# Mutating a minibinder against BEN domain-containing protein 5

The target was BEN domain-containing protein 5.

Target sequence: MPTEETGSTPKGDSSEPILLQFHTGRRRQVHLGSGIWVDEEKWHQLQVTQGDSKYTKNLAVMIWGTDVLKNRSVTGVATKKKKDAIPKPPLSPHKLSIVRECLYDRIAQETVDETEIAQRLSKVNKYICEKIMDINKSCKNEERREAKYNLQ

Starting binder: SNEEMIRILQEMIRIVEQMQQIVQQMMDYLQDQGLDSDEAKQIADILVQIMRKLKHIKHKYKKMIHQLKNQ

Computed backbone of the complex, before any changes:
Amino acid sequence: MPTEETGSTPKGDSSEPILLQFHTGRRRQVHLGSGIWVDEEKWHQLQVTQGDSKYTKNLAVMIWGTDVLKNRSVTGVATKKKKDAIPKPPLSPHKLSIVRECLYDRIAQETVDETEIAQRLSKVNKYICEKIMDINKSCKNEERREAKYNLQ
Amino acid sequence: SNEEMIRILQEMIRIVEQMQQIVQQMMDYLQDQGLDSDEAKQIADILVQIMRKLKHIKHKYKKMIHQLKNQ
């Protein structure tokens, strides 16, 4: 059965050379599940990050982004530090489970001790909460600088 | 013997790593083709779940090797 194309490729709609696509425009991403895609280069840089805390914080930024994180809490419960604080919506449990799986994979490459693994995983929410607090501190400082600059 | 069982488990790990390579190739194929249909998204998620299962199996084999070395 002849299925050959008759050569009707329009000018300017030709596919670019595959070599050029490899060098200039090829998109490289890693799927973490549930439709969460992260940049492959950043993912590889994340894998050489030392320390569970820094790993978890950087991964959270990759998954949610700083804009989303600054407006959320890990559990949705208002803290006691601020009277009349409005509770922030919680982070997605599904995305939190992805963070836990990624950290698990990393810890499991280092040790087979199930007690150590459980202890290190128990700190995920603490680390993300610390990152959210850091982001909000940074945002308040930037807003202060922008307000000063705009008044000039 | 424990030594022979350890060699078998190490070979099982190598096989799991080969399966991981195949799953990774399938995931790369979907990304390279730019497929974003509902079916392609479901397949991509299934491939991630398979990869997770393979990692857990590999960890289990590593635990068994560690236990045999400590006997």
């Amino acid at each position: 059965m002849p299925t050959e194309e008759t050569g009707s490729t329009p000018k300017g709609d030709s596919s670019e050379p595959i070599l050029l696509q490899f060098h200039t425009g090829r998109r490289r991403q890693v799927h973490l599940g549930s439709g969460i895609w992260v940049d492959e280069e950043k993912w590889h840089q994340l894998q050489v990050t030392q320390g569970d805390s820094k790993y978890t914080k950087n991964l959270a930024v990759m998954i949610w982004g700083t804009d989303v994180l600054k407006n959320r809490s890990v559990t949705g419960v208002a803290t006691k530090k601020k009277k009349d604080a409005i509770p922030k919506p919680p982070l997605s449990p599904h995305k939190l489970s992805i963070v836990r799986e990624c950290l698990y994979d990393r810890i499991a490459q280092e040790t087979v001790d199930e007690t150590e693994i459980a202890q290190r995983l128990s700190k995920v929410n603490k680390y993300i909460c610390e990152k959210i607090m850091d982001i909000n501190k940074s945002c308040k400082n930037e807003e202060r600088r922008e307000a000063k600059y705009n008044l000039q | 013997s424990n030594e022979e069982m350890i060699r078998i488990l190490q070979e099982m790990i190598r096989i799991v790593e080969q399966m991981q390579q195949i799953v990774q190739q399938m995931m790369d194929y979907l990304q390279d083709q730019g497929l974003d249909s509902d079916e392609a998204k479901q397949i991509a998620d299934i491939l991630v779940q398979i990869m997770r299962k393979l990692k857990h199996i590999k960890h289990k084999y590593k635990k068994m090797i560690h236990q045999l070395k400590n006997q």

All structures and binding outcomes here came from computational predictions, not measurements.

## Round 1: Gln20→Met and Asp32→Glu

Computationally, the binder carrying Gln20→Met and Asp32→Glu bound less well than the parent sequence, meaning the best design so far, which was kept. Both positions lay on the binder's first helix, where residue 20 made no lasting target contact in either form. Asp32 had formed a salt bridge with target Arg26, whereas the longer glutamate only grazed target Arg28. Losing that bridge was the likelier cost.

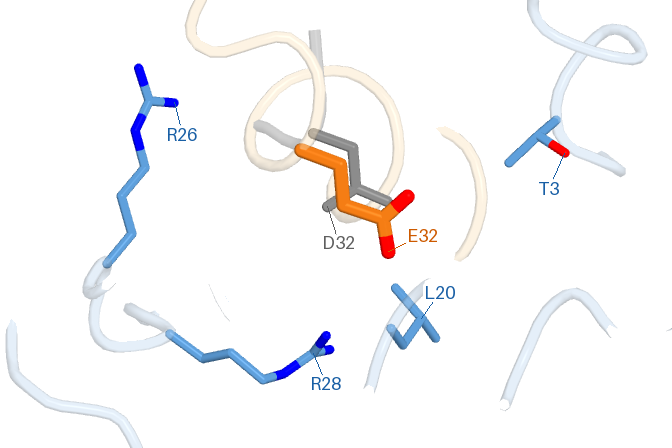
Asp32→Glu, with the old side chain gray, the new one orange, and target Thr3, Leu20, Arg26 and Arg28 blue. Here and below, any dashes link polar atoms that lie close in one sampled model; the text goes by what most predictions agree on, which may be fewer bonds.

## Round 2: Asp45→Ala and Lys55→Gln

With Asp45→Ala and Lys55→Gln, the binder was predicted to hold the target far more loosely, and the pair was dropped. On the second helix, Asp45 had hydrogen-bonded to the backbone of target Ser34, and Lys55 had paired with target Asp105. Alanine's side chain cannot hydrogen-bond and glutamine lacks a charge, so either could have hurt. The variant could not be placed reliably.

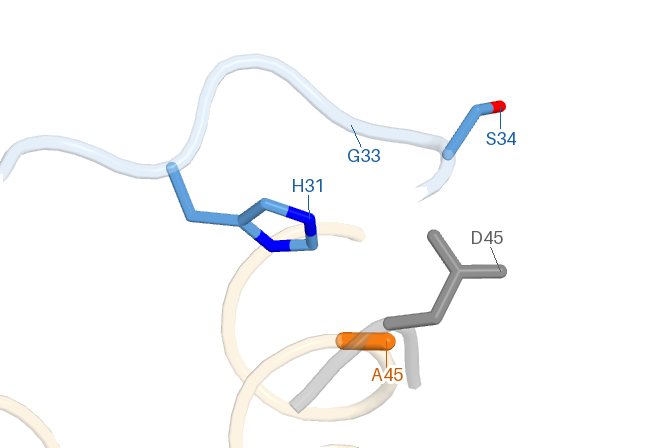
Asp45→Ala beside target His31, Gly33 and Ser34.

## Round 3: Val48→Asp and Lys62→Phe

Predicted affinity after Val48→Asp and Lys62→Phe stood far below that of the parent sequence, which stayed. No dependable binding mode emerged. Val48, on the second helix, had rested against target His31 and Gly33, while Lys62 only brushed target Val112. Partly burying a charge in place of valine was plausibly the larger penalty.

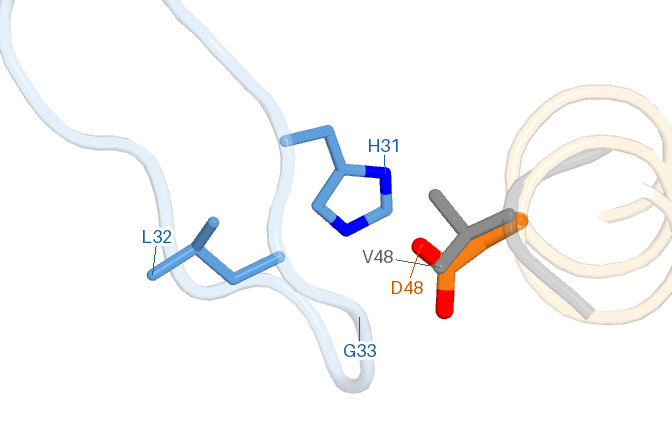
Val48→Asp, overlaid on the parent's pose, with target His31, Leu32 and Gly33.

## Round 4: Asp32→Lys and Asp45→Ser

Asp32→Lys and Asp45→Ser greatly weakened predicted affinity and were discarded. Lysine reversed the charge that had attracted target Arg26, and serine may have been too short to reach the target's Ser34 backbone. The variant's position was too uncertain to check either idea.

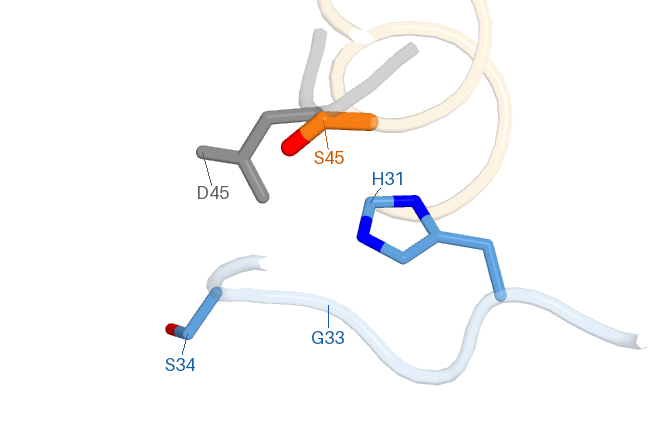
Asp45→Ser with target His31, Gly33 and Ser34.

## Round 5: Asp32→Glu and Lys55→Arg

The Asp32→Glu and Lys55→Arg variant was expected to bind much less tightly than the parent sequence and was set aside. The binder shifted, and Glu32 lost the bridge to target Arg26, although Arg55 still paired with target Asp105. Every charge was preserved, suggesting that side-chain length and shape mattered too.

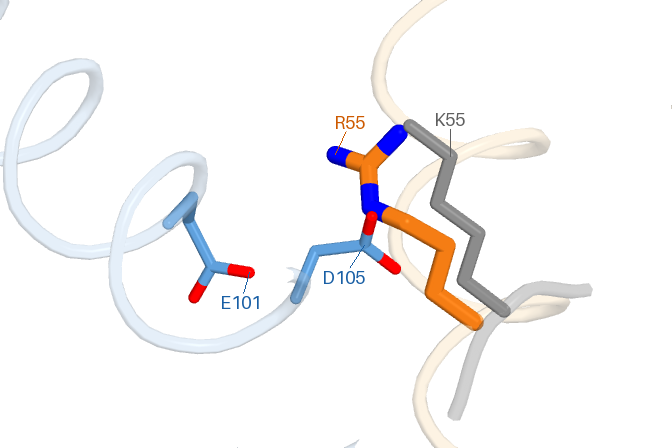
Lys55→Arg near target Glu101 and Asp105.

## Round 6: Arg52→Gln and His56→Phe

In the model, the binder carrying Arg52→Gln and His56→Phe compared very unfavorably with the parent sequence and went no further. Midway along the second helix, Arg52 had hydrogen-bonded to the target's Leu32 backbone and lain against its Glu101. His56 had hydrogen-bonded to that glutamate and touched target Tyr104. The variant had no credible placement, perhaps because glutamine lacked arginine's reach and charge, and phenylalanine lacked histidine's polar nitrogens.

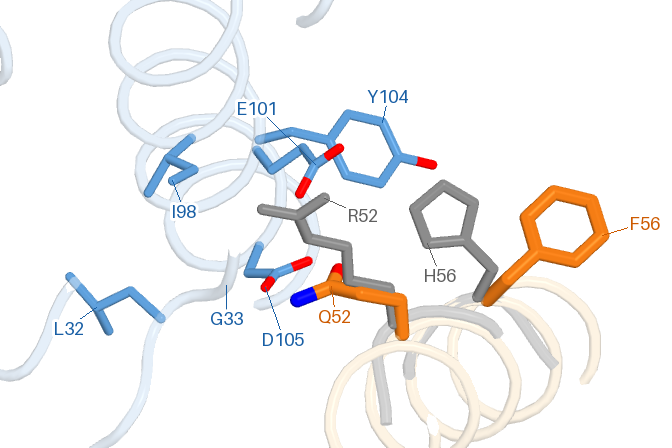
Arg52→Gln and His56→Phe among target residues including Leu32, Glu101 and Tyr104.

## Round 7: Lys55→Tyr and His56→Leu

With Lys55→Tyr and His56→Leu, modelled binding was far looser, so the parent sequence remained. The mutations removed the charge facing target Asp105 and the hydrogen-bonding partner of target Glu101. This acidic stretch of helix probably suited greasier side chains poorly, though their contacts could not be established.

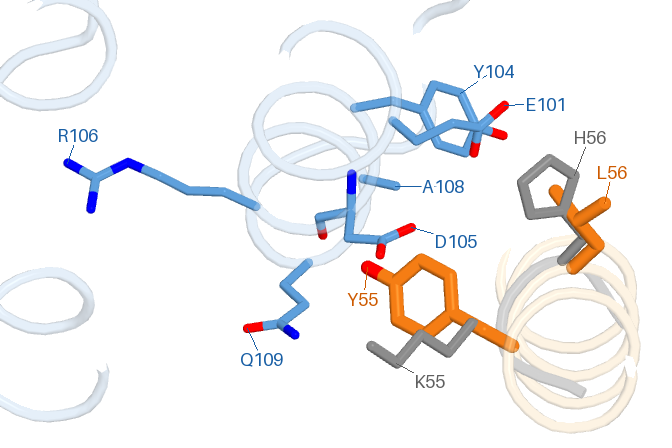
Lys55→Tyr and His56→Leu, overlaid on the parent's pose, near target Glu101, Tyr104 and Asp105.

## Round 8: Asp45→Glu and Lys63→Arg

Computed affinity after Asp45→Glu and Lys63→Arg stood above that of the parent sequence, and this variant became the new parent. Glu45 kept the hydrogen bond to the target's Ser34 backbone and added packing against its His31 and Gly33, plausibly through the extra methylene. Arg63 kept the salt bridge to target Glu114 but left target Val112. The binder also shifted, bringing its Leu35 against target Trp37 and its His59 against target Tyr104. Neither mutation could be credited alone.

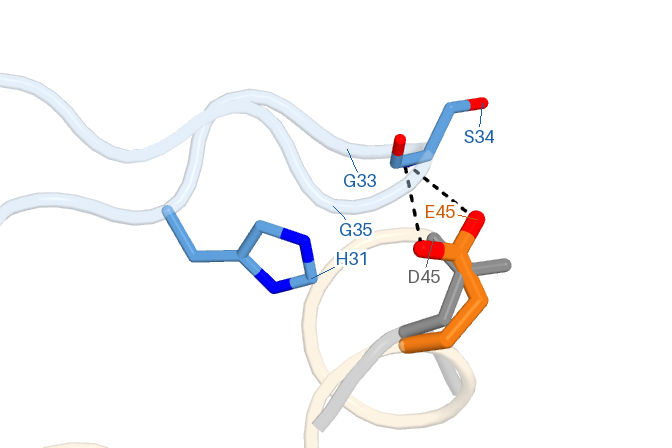
Asp45→Glu with target His31, Gly33, Ser34 and Gly35.

## Round 9: His56→Arg and Lys62→Arg

His56→Arg and Lys62→Arg left predicted affinity about as it was and were not adopted. Arg56 traded histidine's hydrogen bonds to target Glu101 and Tyr104, and its packing on that tyrosine, for a salt bridge with Glu101. Arg62 only skimmed the target. In the shifted complex, gains and losses may have cancelled.

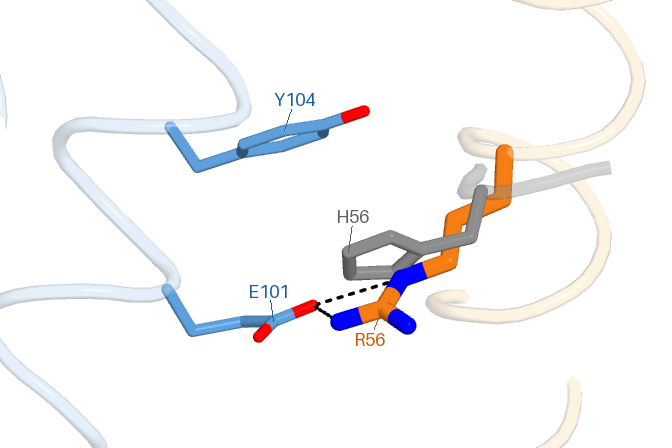
His56→Arg beside target Glu101 and Tyr104.

## Round 10: Lys60→Gln and Arg63→Lys

The Lys60→Gln and Arg63→Lys variant was expected to bind about as tightly as the parent sequence, which was retained. Binder residue 60 had no persistent contact either way. Lys63 maintained the bridge to target Glu114 and regained target Val112. Either positive side chain seemed adequate, hinting that Glu45 had mattered more in round 8.

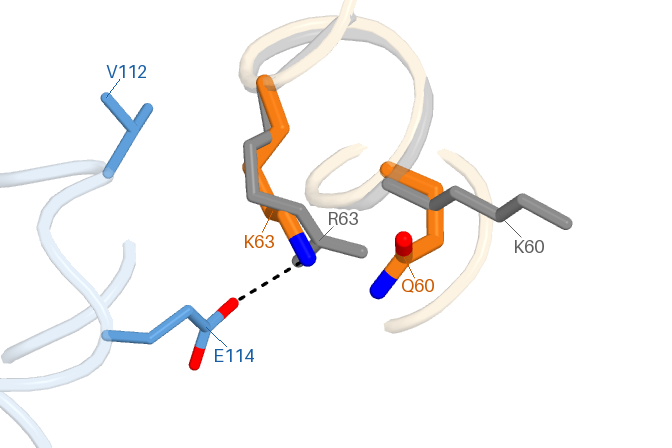
Arg63→Lys and Lys60→Gln with target Val112 and Glu114.

## Round 11: Gln31→Arg and Glu45→Asp

Computationally, the binder carrying Gln31→Arg and Glu45→Asp bound less well than the parent sequence and was dropped. Gln31, on the first helix, had nestled against target Arg28 and Gln29, hydrogen-bonding to the latter's backbone. Arginine lost that bond and put a like charge near Arg28. Asp45 gave up packing against target His31 and Gly33, so both mutations could have contributed.

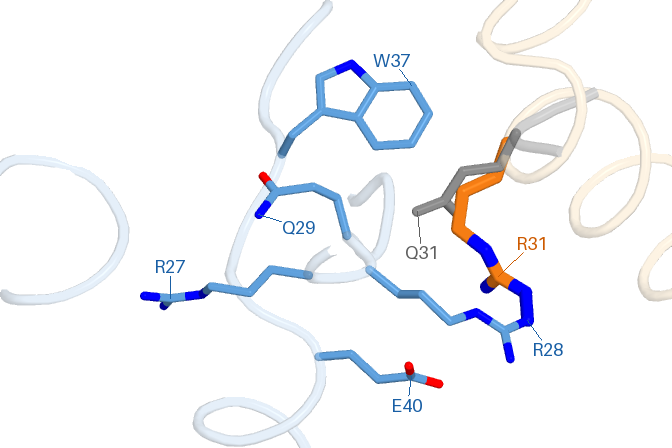
Gln31→Arg near target residues including Arg27, Arg28 and Gln29.

## Round 12: Val48→Ser and Lys62→Ile

With Val48→Ser and Lys62→Ile, the binder was predicted to bind far more loosely, and neither was kept. Ser48 hydrogen-bonded to target His31 where valine had packed against it, and the binder moved. Ile62, like lysine, scarcely reached target Val112. A hydrogen bond was apparently a poor substitute for valine's nonpolar bulk.

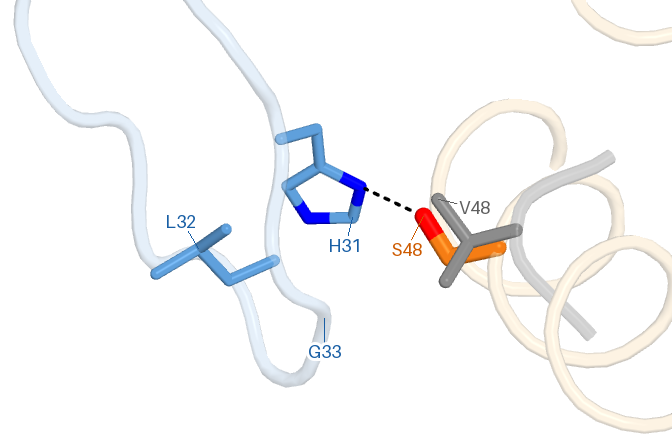
Val48→Ser with target His31, Leu32 and Gly33.

## Round 13: Met27→Gln and Lys62→Arg

Modelled affinity after Met27→Gln and Lys62→Arg stood above that of the parent sequence, and both were carried forward. Residue 27, on the first helix, had no stable target contact in either form, and Arg62 merely brushed target Ala108, Gln109 and Val112. As the binder shifted, its Arg63 gained packing against target Val112 while its Leu35 left target Trp37. These contacts did not clearly explain the gain.

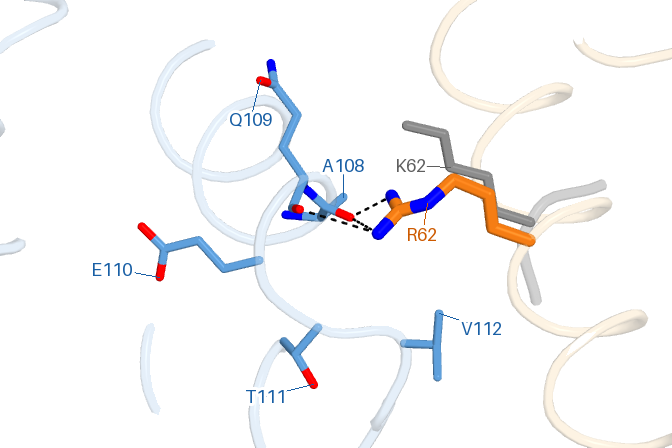
Lys62→Arg alongside target Ala108 through Val112.

## Round 14: Gln31→Ile and Val48→Arg

Gln31→Ile and Val48→Arg sharply weakened computed affinity and were rejected. Isoleucine's side chain could not hydrogen-bond to the target's Gln29 backbone, and arginine was probably too long and charged for valine's spot against target His31 and Gly33. No trustworthy complex was available to show the new contacts.

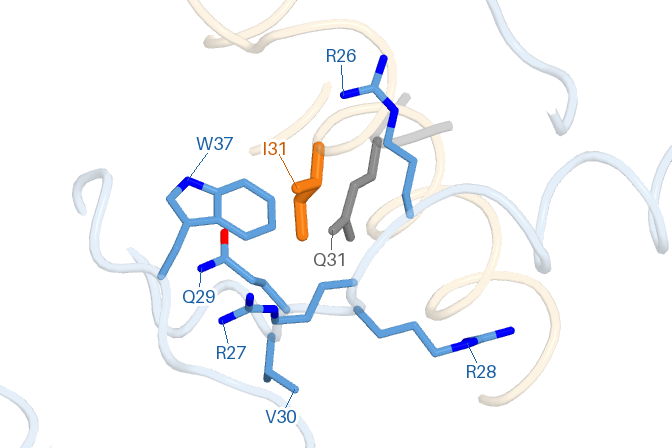
Gln31→Ile with target Arg26 through Val30 and Trp37.

## Round 15: Ala44→Thr and His59→Ile

The Ala44→Thr and His59→Ile variant was expected to bind much less tightly, leaving the parent sequence in place. His59 had lain against target Tyr104, Ala108 and Val112 and hydrogen-bonded to target Glu114. Isoleucine retained only the Tyr104 and Ala108 contacts, and a new hydrogen bond from binder Arg63 to Tyr104 evidently did not compensate. Binder residue 44 remained peripheral, making position 59 the likelier cause.

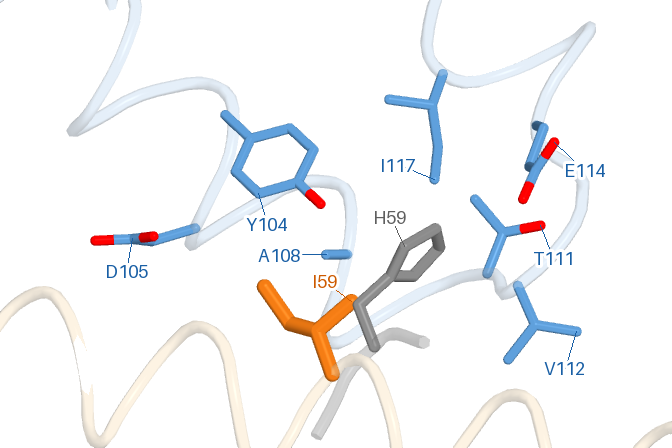
His59→Ile among target residues including Tyr104, Ala108, Val112 and Glu114.

## Round 16: Gln31→Asp and Ala44→Tyr

In the model, the binder carrying Gln31→Asp and Ala44→Tyr compared very poorly with the parent sequence and was discarded. Its placement was unreliable. Aspartate might have been too short for the bond to the target's Gln29 backbone, despite favorable charges nearby, while tyrosine might have crowded target His31, which alanine had just grazed.

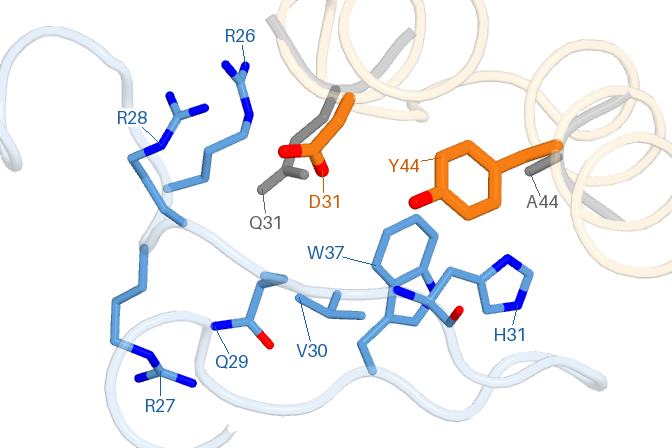
Gln31→Asp and Ala44→Tyr, overlaid on the parent's pose, with target Arg26 through His31 and Trp37.

## Round 17: Gln31→Phe and Arg63→Ser

With Gln31→Phe and Arg63→Ser, predicted binding was looser, and the parent sequence stood. Phe31 lay along target Arg27, Arg28 and Gln29 without the backbone hydrogen bond. Ser63 still touched target Val112 but lost the bridge to target Glu114. Packing alone seemed unable to replace those polar interactions.

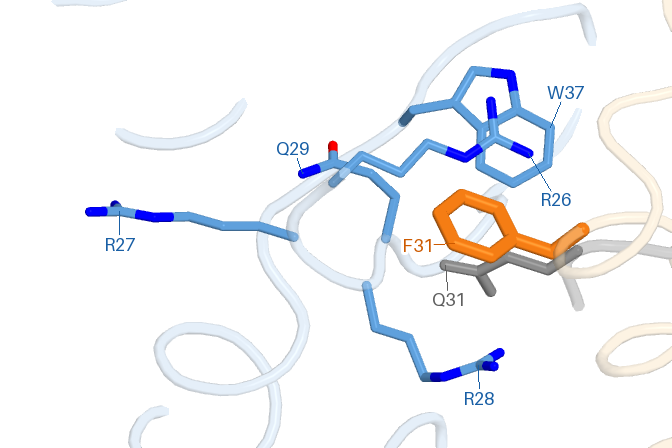
Gln31→Phe with target Arg26 through Gln29 and Trp37.

## The resulting design

The best design came from round 13. It carried Met27→Gln, Asp45→Glu, Lys62→Arg and Lys63→Arg, had a confidently modelled interface, and was predicted to bind better than the start.

Final binder: SNEEMIRILQEMIRIVEQMQQIVQQMQDYLQDQGLDSDEAKQIAEILVQIMRKLKHIKHKYRRMIHQLKNQ

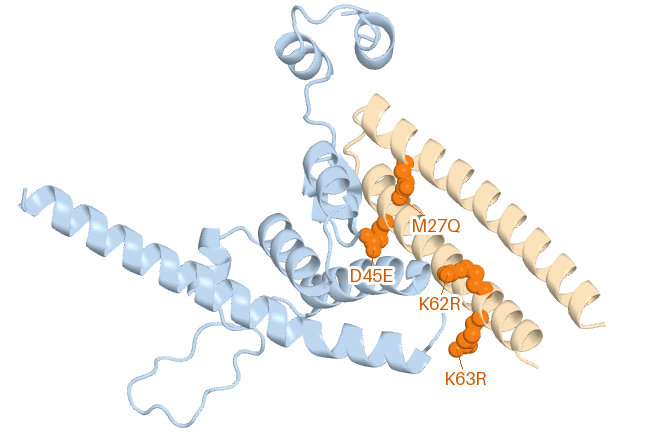
The final complex, with the target pale blue, the binder pale orange, and side chains differing from the start as orange spheres.

## What this target wants from a binder

Because mutations came in pairs, preferences at single positions remained inferences. Facing the target's strand and loops from Arg26 to Ser34, the predictions favored binder Gln31 for a backbone hydrogen bond, Asp32 for a salt bridge (to target Arg28 in the final complex), Glu45 for hydrogen bonding plus packing, and a compact, nonpolar Val48.

Facing the target's stretch from Glu101 to Glu114, they favored positive or hydrogen-bonding binder side chains: Arg52, Lys55, histidine or possibly arginine at 56, His59, and lysine or arginine at 63. Binder His66 also rested on target Val112 but was never varied.

The predictions argued against polar or charged replacements for Val48, positive charges near the target's arginines, and trading hydrogen bonds or salt bridges for hydrophobic bulk. Even charge-preserving swaps were not reliably safe, probably because each side chain also needed the reach and shape to meet its partner.